# Changing an antibody Fv against a head-tail adaptor protein

The target is the head-tail adaptor protein from Pseudomonadota: MSYTAQELNTKITLSRYTYEVDEIGQPIVTYVPYAEAFAKFEPLIGREFFASAQTTSEAQAKVTMRWRRDLDATDRLTARGQHWDIVSIQNIKNRNRELLIYVKRNPIADG

The starting Fv, numbered sequentially along its heavy (H:) and light (L:) chains: VH: QVQLVQSGAEVKKPGASVKVSCKAFGYTFTDFAIHWVRQAPGQGLEWVGWIKPNNGIANYAQKFQGRVTMTRDTSISTAYMELSRLRSDDTAVYYCARYHPDTRALDIWGQGTMVTVSS VL: DIQMTQSPSSVSASVGDRVTIACRASESVGTLLNWYQQRPGKAPQLLIYAASSLQSGVPSRFSGSGSGTDFTLTINSLQPEDFATYYCQQNVNGKFTFGGGTKLEIK

This is the structural model for those sequences.
Amino acid sequence: MSYTAQELNTKITLSRYTYEVDEIGQPIVTYVPYAEAFAKFEPLIGREFFASAQTTSEAQAKVTMRWRRDLDATDRLTARGQHWDIVSIQNIKNRNRELLIYVKRNPIADG
Amino acid sequence: QVQLVQSGAEVKKPGASVKVSCKAFGYTFTDFAIHWVRQAPGQGLEWVGWIKPNNGIANYAQKFQGRVTMTRDTSISTAYMELSRLRSDDTAVYYCARYHPDTRALDIWGQGTMVTVSS
Amino acid sequence: DIQMTQSPSSVSASVGDRVTIACRASESVGTLLNWYQQRPGKAPQLLIYAASSLQSGVPSRFSGSGSGTDFTLTINSLQPEDFATYYCQQNVNGKFTFGGGTKLEIK
């Protein structure tokens, strides 16, 4: 709806923060890739985005892609060589066709 | 032991604000999102929102937009929920709960904080 | 938002009975459906996640089934401690919605 096939030109990787337990029972916390998708990636400039009353954080980019149920607010996106934290997820009207994802850069903080 | 411990009961007048705390014990606070859920007397559970302690990003149910603020202090492993411009129908028990990404569920709950709004 | 409807709103049963509680979502949630138990005066506790997976420490007399829009919680051979209120909950795309609850009372 808000994009053409040509505009889905950015490959993204979806990763989930998960606890794994090693052989002796110690937790291992990692981000594990679970999907790849093509998306429209738009850096946010100006007023279009802001003041989303649903969040305390300012988003830096808008990601539009085909809807998928499994995307969780605690997942991490990797796109354009960088990691992005999810600020909000909107299931665009027209029922389960598109996701609009506002993201903020996470420069593999410190680690 | 893994647990969430909340601040004590509050009595407020309409128009005031309340700030409830939720301190985490026995796990790495920044690894898990914290959700807030409320329950009016005799009623069901109502989701208020979540906060991600590692980066401070929070997201709120539409009903609470403009009146709720969720914050945290990672140095003391504590999450906060502040609700402003209180009304009598905000009278409820407010729970914090840990979100576990493996189960995608709220696996550890605080004991609840009763907030009473009356004139 | 996705609405969750539970039925019945209450049920009376005896120790040893089998009880089934239903939950319906207004849109498909796949298997992203959880069940919680709340005993009177206590915080909720996670029973079942991912529609059918038992949380650690939950007795095997509890089971969950379903996918999409229709889900059930079944309690076999009720015990005195099972008299509580049960809530379903969906978490599609970072938004949580609880059902209205089903109160299970001792007959």

Every structure and binding effect here is computed, not measured.

## Mutant 1

The change is H:phenylalanine 32 to valine, in CDR-H1, where the ring rests against target Tyr19. This weakens predicted binding, so the starting design remains the incumbent. Valine touches both target Tyr17 and Tyr19, but probably cannot replace the ring's broad surface.

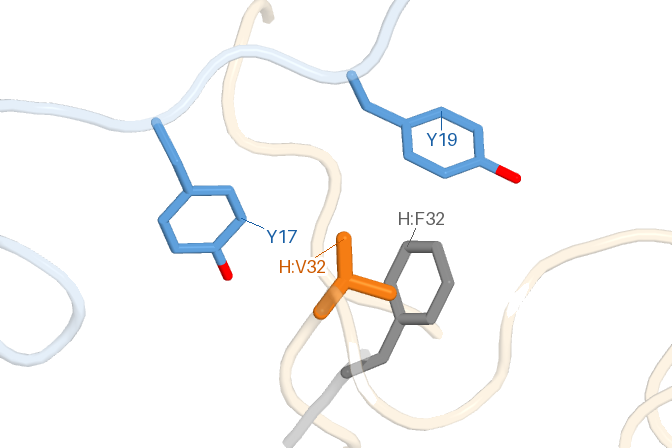
H:phenylalanine 32 to valine, with the old side chain gray, the new one orange, and target Tyr17 and Tyr19 blue. Throughout, dashed lines are the polar contacts of just the one model drawn; only those that persist from model to model count as bonds in the text.

## Mutant 2

In CDR-H3, H:tyrosine 99 to histidine joins H:arginine 104 to aspartate. The tyrosine hydrogen-bonds to target Asp72, with which the arginine forms a salt bridge. The result is a large loss of predicted affinity. The mutant has no reliable placement, plausibly because the new aspartate repels Asp72, though either change could contribute.

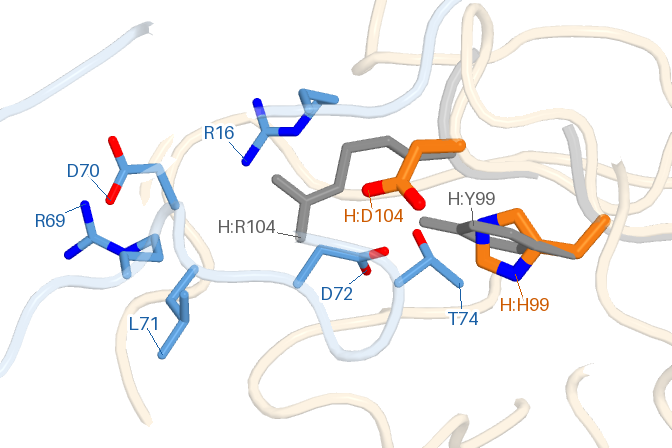
H:tyrosine 99 to histidine and H:arginine 104 to aspartate, overlaid on the incumbent's pose near target Asp72 and Thr74.

## Mutant 3

L:lysine 95 to isoleucine replaces a CDR-L3 residue that grazes target Ile89. Think of it as roughly neutral for predicted binding, and the incumbent stays. Isoleucine makes no lasting contact, and there is apparently little to lose.

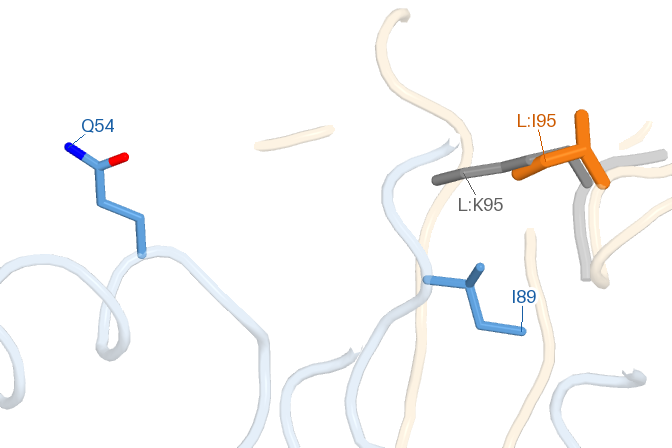
L:lysine 95 to isoleucine, with target Gln54 and Ile89.

## Mutant 4

H:aspartate 31 to glycine accompanies H:tyrosine 99 to isoleucine. The CDR-H1 aspartate hydrogen-bonds to target Tyr17 and touches Tyr19, while H:Tyr99 meets target Asp72 and Thr74. In predicted binding, the incumbent has a large advantage. No dependable pose emerges, perhaps because neither replacement offers a side-chain hydrogen bond.

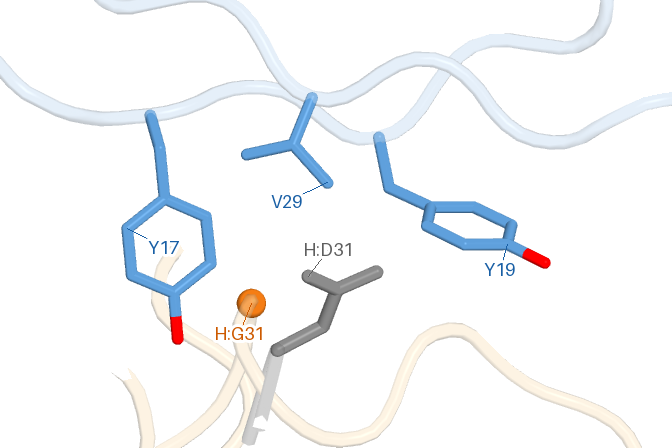
H:aspartate 31 to glycine, with target Tyr17, Tyr19 and Val29.

## Mutant 5

H:phenylalanine 32 to isoleucine and H:arginine 104 to tyrosine alter partners of target Tyr19 and Asp72, respectively. They leave the Fv a much weaker predicted binder. Its placement is uncertain, and both the missing ring at H:32 and the missing charge at H:104 are plausible causes.

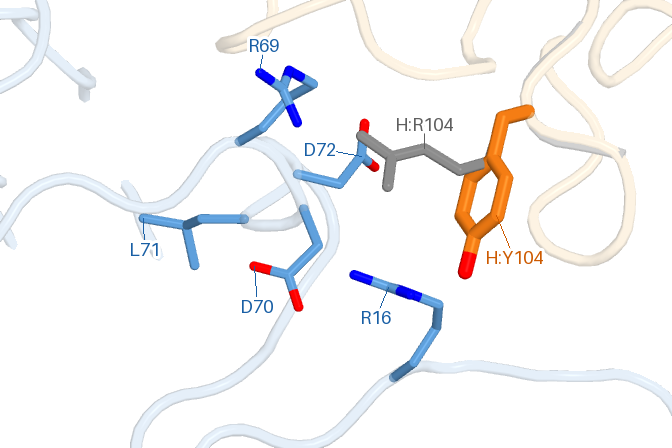
H:arginine 104 to tyrosine, overlaid on the incumbent's pose near target Arg16, Asp70 and Asp72.

## Mutant 6

L:glycine 30 to glutamine adds a side chain where CDR-L1 brushes target Arg69. Predicted affinity falls sharply, and no convincing pose remains. That faint contact doesn't explain the drop, though the loop may need glycine's small size or backbone freedom.

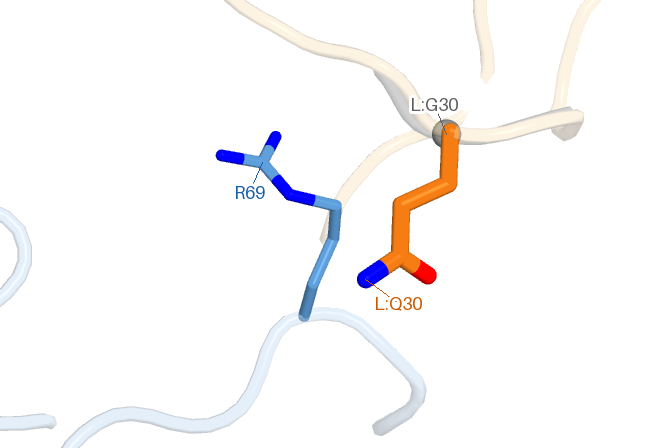
L:glycine 30 to glutamine, with target Arg69.

## Mutant 7

H:arginine 104 to asparagine comes with L:asparagine 93 to leucine. The arginine pairs with target Asp72. L:Asn93, in CDR-L3, hydrogen-bonds to target Trp67 and the backbone of Arg68, Arg69 and Leu71. Together the changes greatly weaken predicted binding. The complex is poorly defined, possibly because two polar anchors go at once.

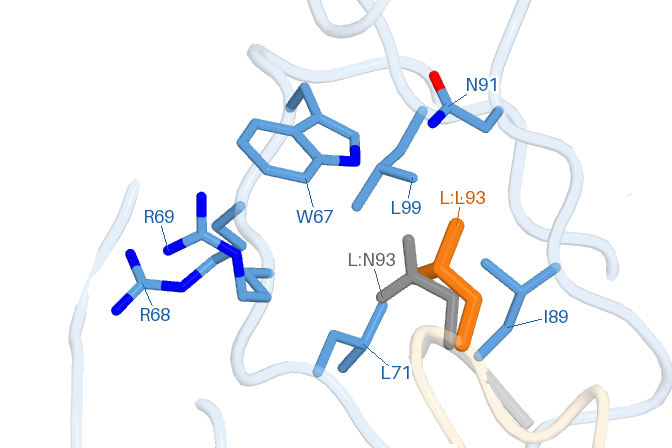
L:asparagine 93 to leucine, overlaid on the incumbent's pose near target Trp67, Arg68, Arg69 and Leu71.

## Mutant 8

H:aspartate 31 to tyrosine swaps the residue lying against target Tyr17 and Tyr19. It gives a gain in predicted affinity, and this mutant becomes the incumbent. H:Tyr31 hydrogen-bonds through its backbone to target Tyr17 and lies against Tyr19, Pro27 and Val29. A ring likely suits this largely nonpolar strand surface better than a carboxylate does.

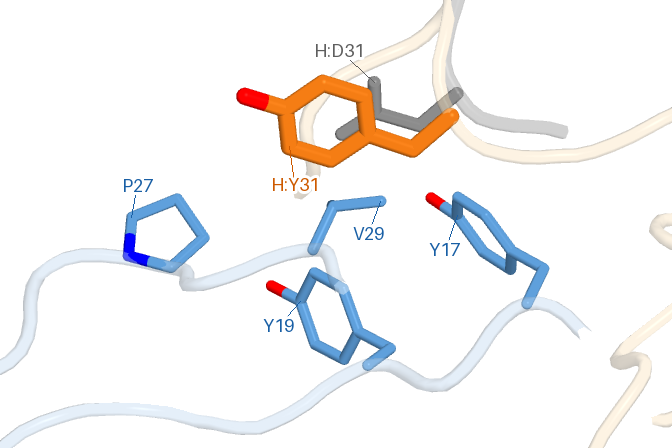
H:aspartate 31 to tyrosine, with target Tyr17, Tyr19, Pro27 and Val29.

## Mutant 9

L:valine 92 to serine joins L:asparagine 93 to valine. L:Val92 leans on target Arg69, and L:Asn93 hydrogen-bonds to that loop's backbone. Think of the pair as a major downgrade to predicted binding. The Fv finds no clear position, perhaps having lost both nonpolar contact and hydrogen bonds.

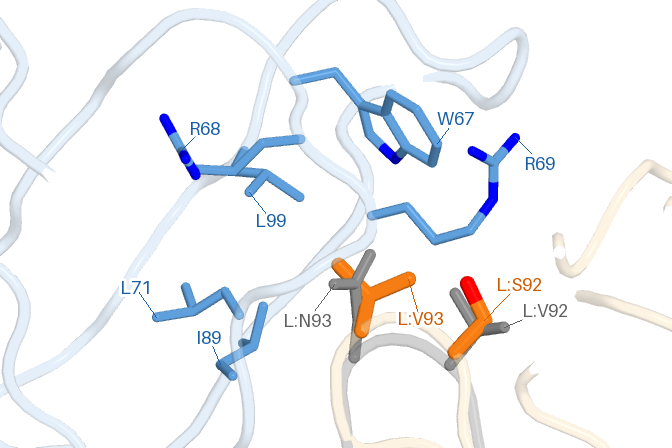
L:valine 92 to serine and L:asparagine 93 to valine, with target Trp67, Arg69 and Leu71.

## Mutant 10

L:valine 92 to serine now comes alone, at the contact with target Arg69. Predicted binding favors the incumbent by a wide margin. The pose is again unreliable, suggesting that valine's hydrocarbon contact with the arginine matters. This change alone could account for mutant 9.

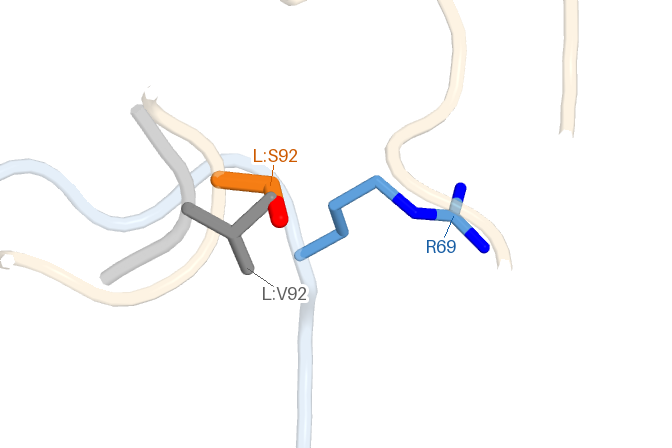
L:valine 92 to serine, overlaid on the incumbent's pose near target Arg69.

## Mutant 11

H:alanine 33 to arginine, in CDR-H1, accompanies L:glycine 94 to serine, in CDR-L3. The old residues only skim target Thr74 and Ala73, respectively. The pair leaves the Fv a stronger predicted binder, and both changes carry forward.

H:Arg33 forms a salt bridge with target Asp72 and touches Thr74. L:Ser94 hydrogen-bonds to target Asp72 and the Ala73 backbone, while H:His100 regains contact with target Tyr19. Giving the carboxylate more partners probably helps, but neither change can take sole credit.

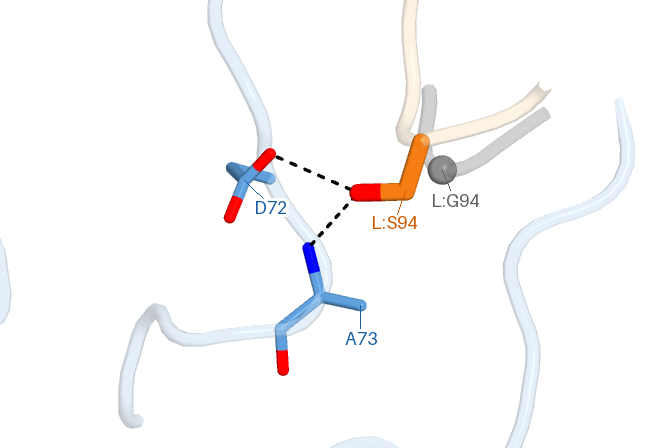
L:glycine 94 to serine, with target Asp72 and Ala73.

## Mutant 12

H:proline 101 to aspartate alters a CDR-H3 residue resting on target Tyr17. Predicted affinity falls steeply, with no trustworthy pose. Proline may hold the loop in shape, and an acid near target Asp72 may also be unwelcome.

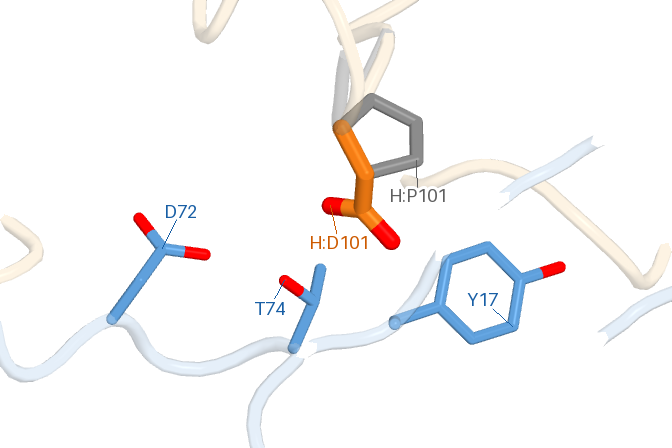
H:proline 101 to aspartate, overlaid on the incumbent's pose near target Tyr17, Asp72 and Thr74.

## Mutant 13

H:tyrosine 99 to valine comes with L:glutamate 27 to aspartate, in CDR-L1. The old residues hydrogen-bond to target Asp72 and Asn96, respectively. These changes severely weaken predicted binding and leave the placement unresolved. Valine cannot make tyrosine's hydrogen bond and aspartate may fall short of its partner, so either could be responsible.

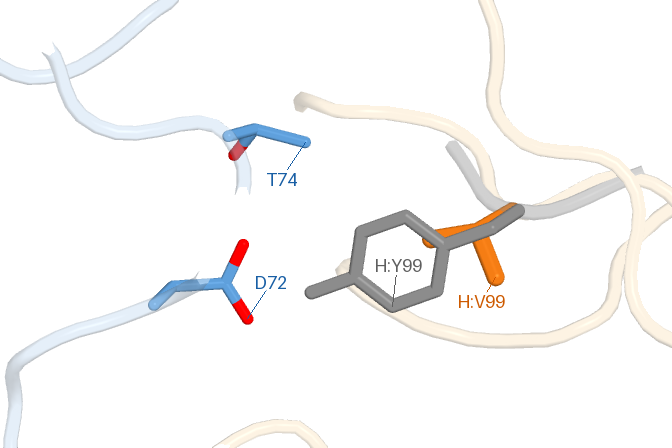
H:tyrosine 99 to valine, overlaid on the incumbent's pose near target Asp72 and Thr74.

## Mutant 14

H:aspartate 102 to asparagine joins L:asparagine 93 to histidine. The CDR-H3 aspartate lightly touches target Tyr17 through Tyr19, while L:Asn93 hydrogen-bonds to target Trp67 and the nearby backbone. The result is a gain in predicted affinity, and both changes enter the incumbent.

H:Asn102 hydrogen-bonds to the target's Tyr19 backbone. L:His93 keeps only the hydrogen bond to the target's Arg68 backbone, but nestles against Trp67, Arg69, Leu71, Ile89 and Leu99. Elsewhere, L:Lys95 gains a hydrogen bond to the target's Ile89 backbone, and H:Tyr99 loses contact with target Thr74. Histidine may fit because it combines bulk with polarity, though its share of the gain is unknown.

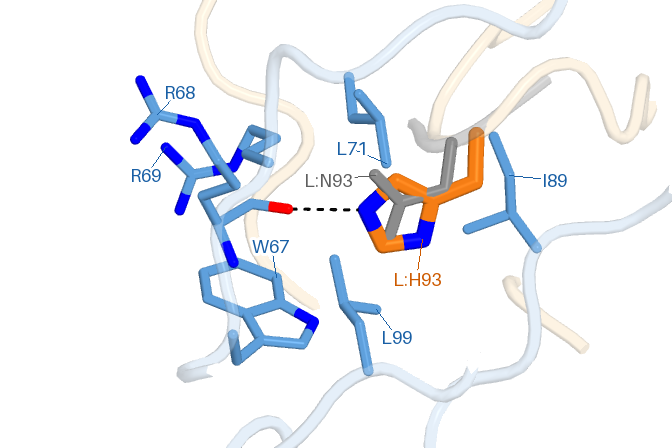
L:asparagine 93 to histidine, with target Trp67, Arg68, Leu71, Ile89 and Leu99.

## Mutant 15

H:phenylalanine 32 to tyrosine accompanies H:tryptophan 50 to methionine, in CDR-H2. The old rings contact target Tyr19 and Ala73, respectively. Think of this as a large downgrade to predicted binding.

H:Tyr32 still meets target Tyr19, but H:Met50 scarcely reaches Ala73. H:Tyr99 also stops resting against target Asp72, and H:Arg104 loses its hydrogen bond to the target's Asp70 backbone. Tryptophan may brace this region, although the two changes aren't separated.

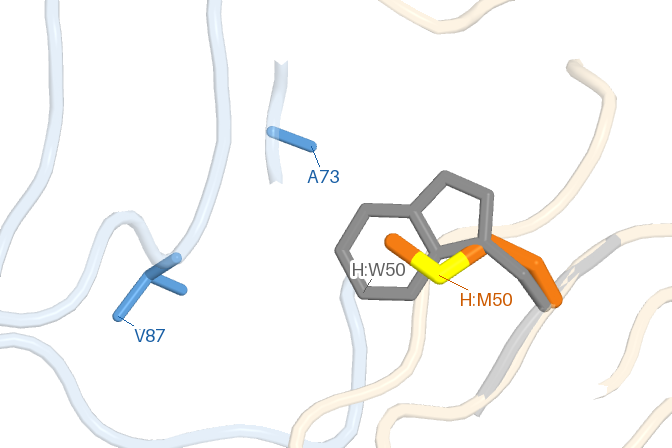
H:tryptophan 50 to methionine, with target Ala73 and Val87.

## Mutant 16

H:arginine 104 to tyrosine appears by itself. The arginine engages target Asp72 and the Asp70 backbone, while sitting near the like charge of target Arg16. On predicted binding, the incumbent comes out far ahead. The mutant lacks a settled pose, suggesting that the salt bridge and hydrogen bond outweigh any repulsion.

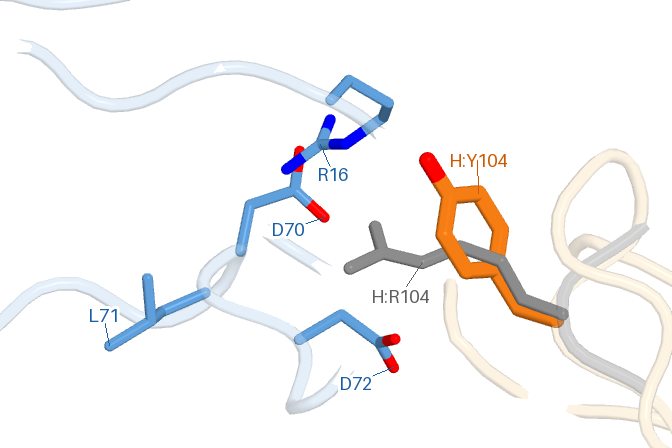
H:arginine 104 to tyrosine, overlaid on the incumbent's pose near target Arg16, Asp70 and Asp72.

## Mutant 17

H:glycine 56 to proline alters a CDR-H2 position in marginal contact with target Glu58. It leaves the Fv about as good a predicted binder, so the incumbent stays. Proline only brushes target Glu58 and Lys104, probably too peripherally to matter.

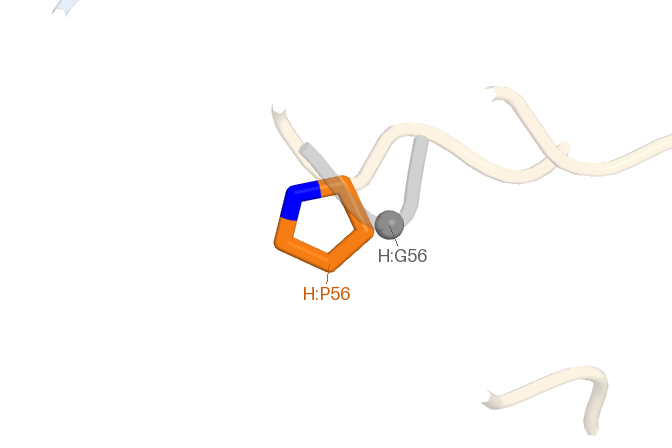
H:glycine 56 to proline, with no target residue close enough to draw.

## The resulting design

The best design is mutant 14, predicted to bind far better than the start. It carries H:Tyr31, H:Arg33, H:Asn102, L:His93 and L:Ser94.

Its sequence: VH: QVQLVQSGAEVKKPGASVKVSCKAFGYTFTYFRIHWVRQAPGQGLEWVGWIKPNNGIANYAQKFQGRVTMTRDTSISTAYMELSRLRSDDTAVYYCARYHPNTRALDIWGQGTMVTVSS VL: DIQMTQSPSSVSASVGDRVTIACRASESVGTLLNWYQQRPGKAPQLLIYAASSLQSGVPSRFSGSGSGTDFTLTINSLQPEDFATYYCQQNVHSKFTFGGGTKLEIK

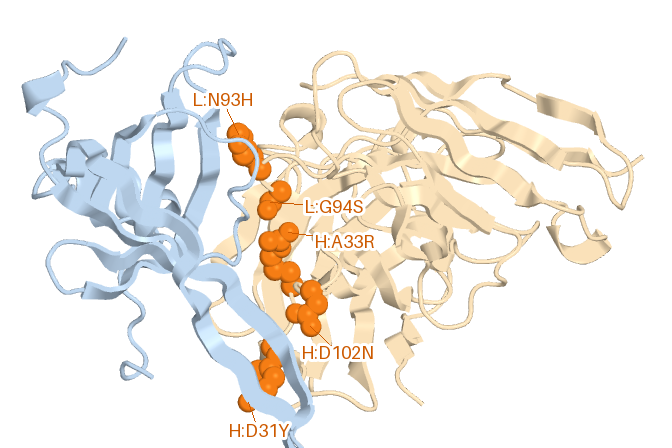
The whole final complex, with the target pale blue, the binder pale orange and the changed side chains as orange spheres.

## What the predictions favor

The predictions favor surrounding target Asp72 with positive charges and hydrogen-bond donors: H:Arg104, H:Arg33, H:Tyr99 and L:Ser94. The case is firmest for H:Arg104, the only one changed alone.

On the strand surface around target Tyr17 and Tyr19, they favor aromatic rings at H:31 and H:32, proline at H:101 and possibly a neutral amide at H:102. Along the target's Arg69 loop, they favor glycine at L:30, nonpolar valine at L:92 and, on paired evidence, a polar ring at L:93. Bulky H:Trp50 against target Ala73 also looks worth keeping.

The changes to avoid are those that strip partners from target Asp72, put acids near it, make L:92 small and polar, or add bulk at L:30. A faint contact alone is a poor guide to whether a position tolerates change.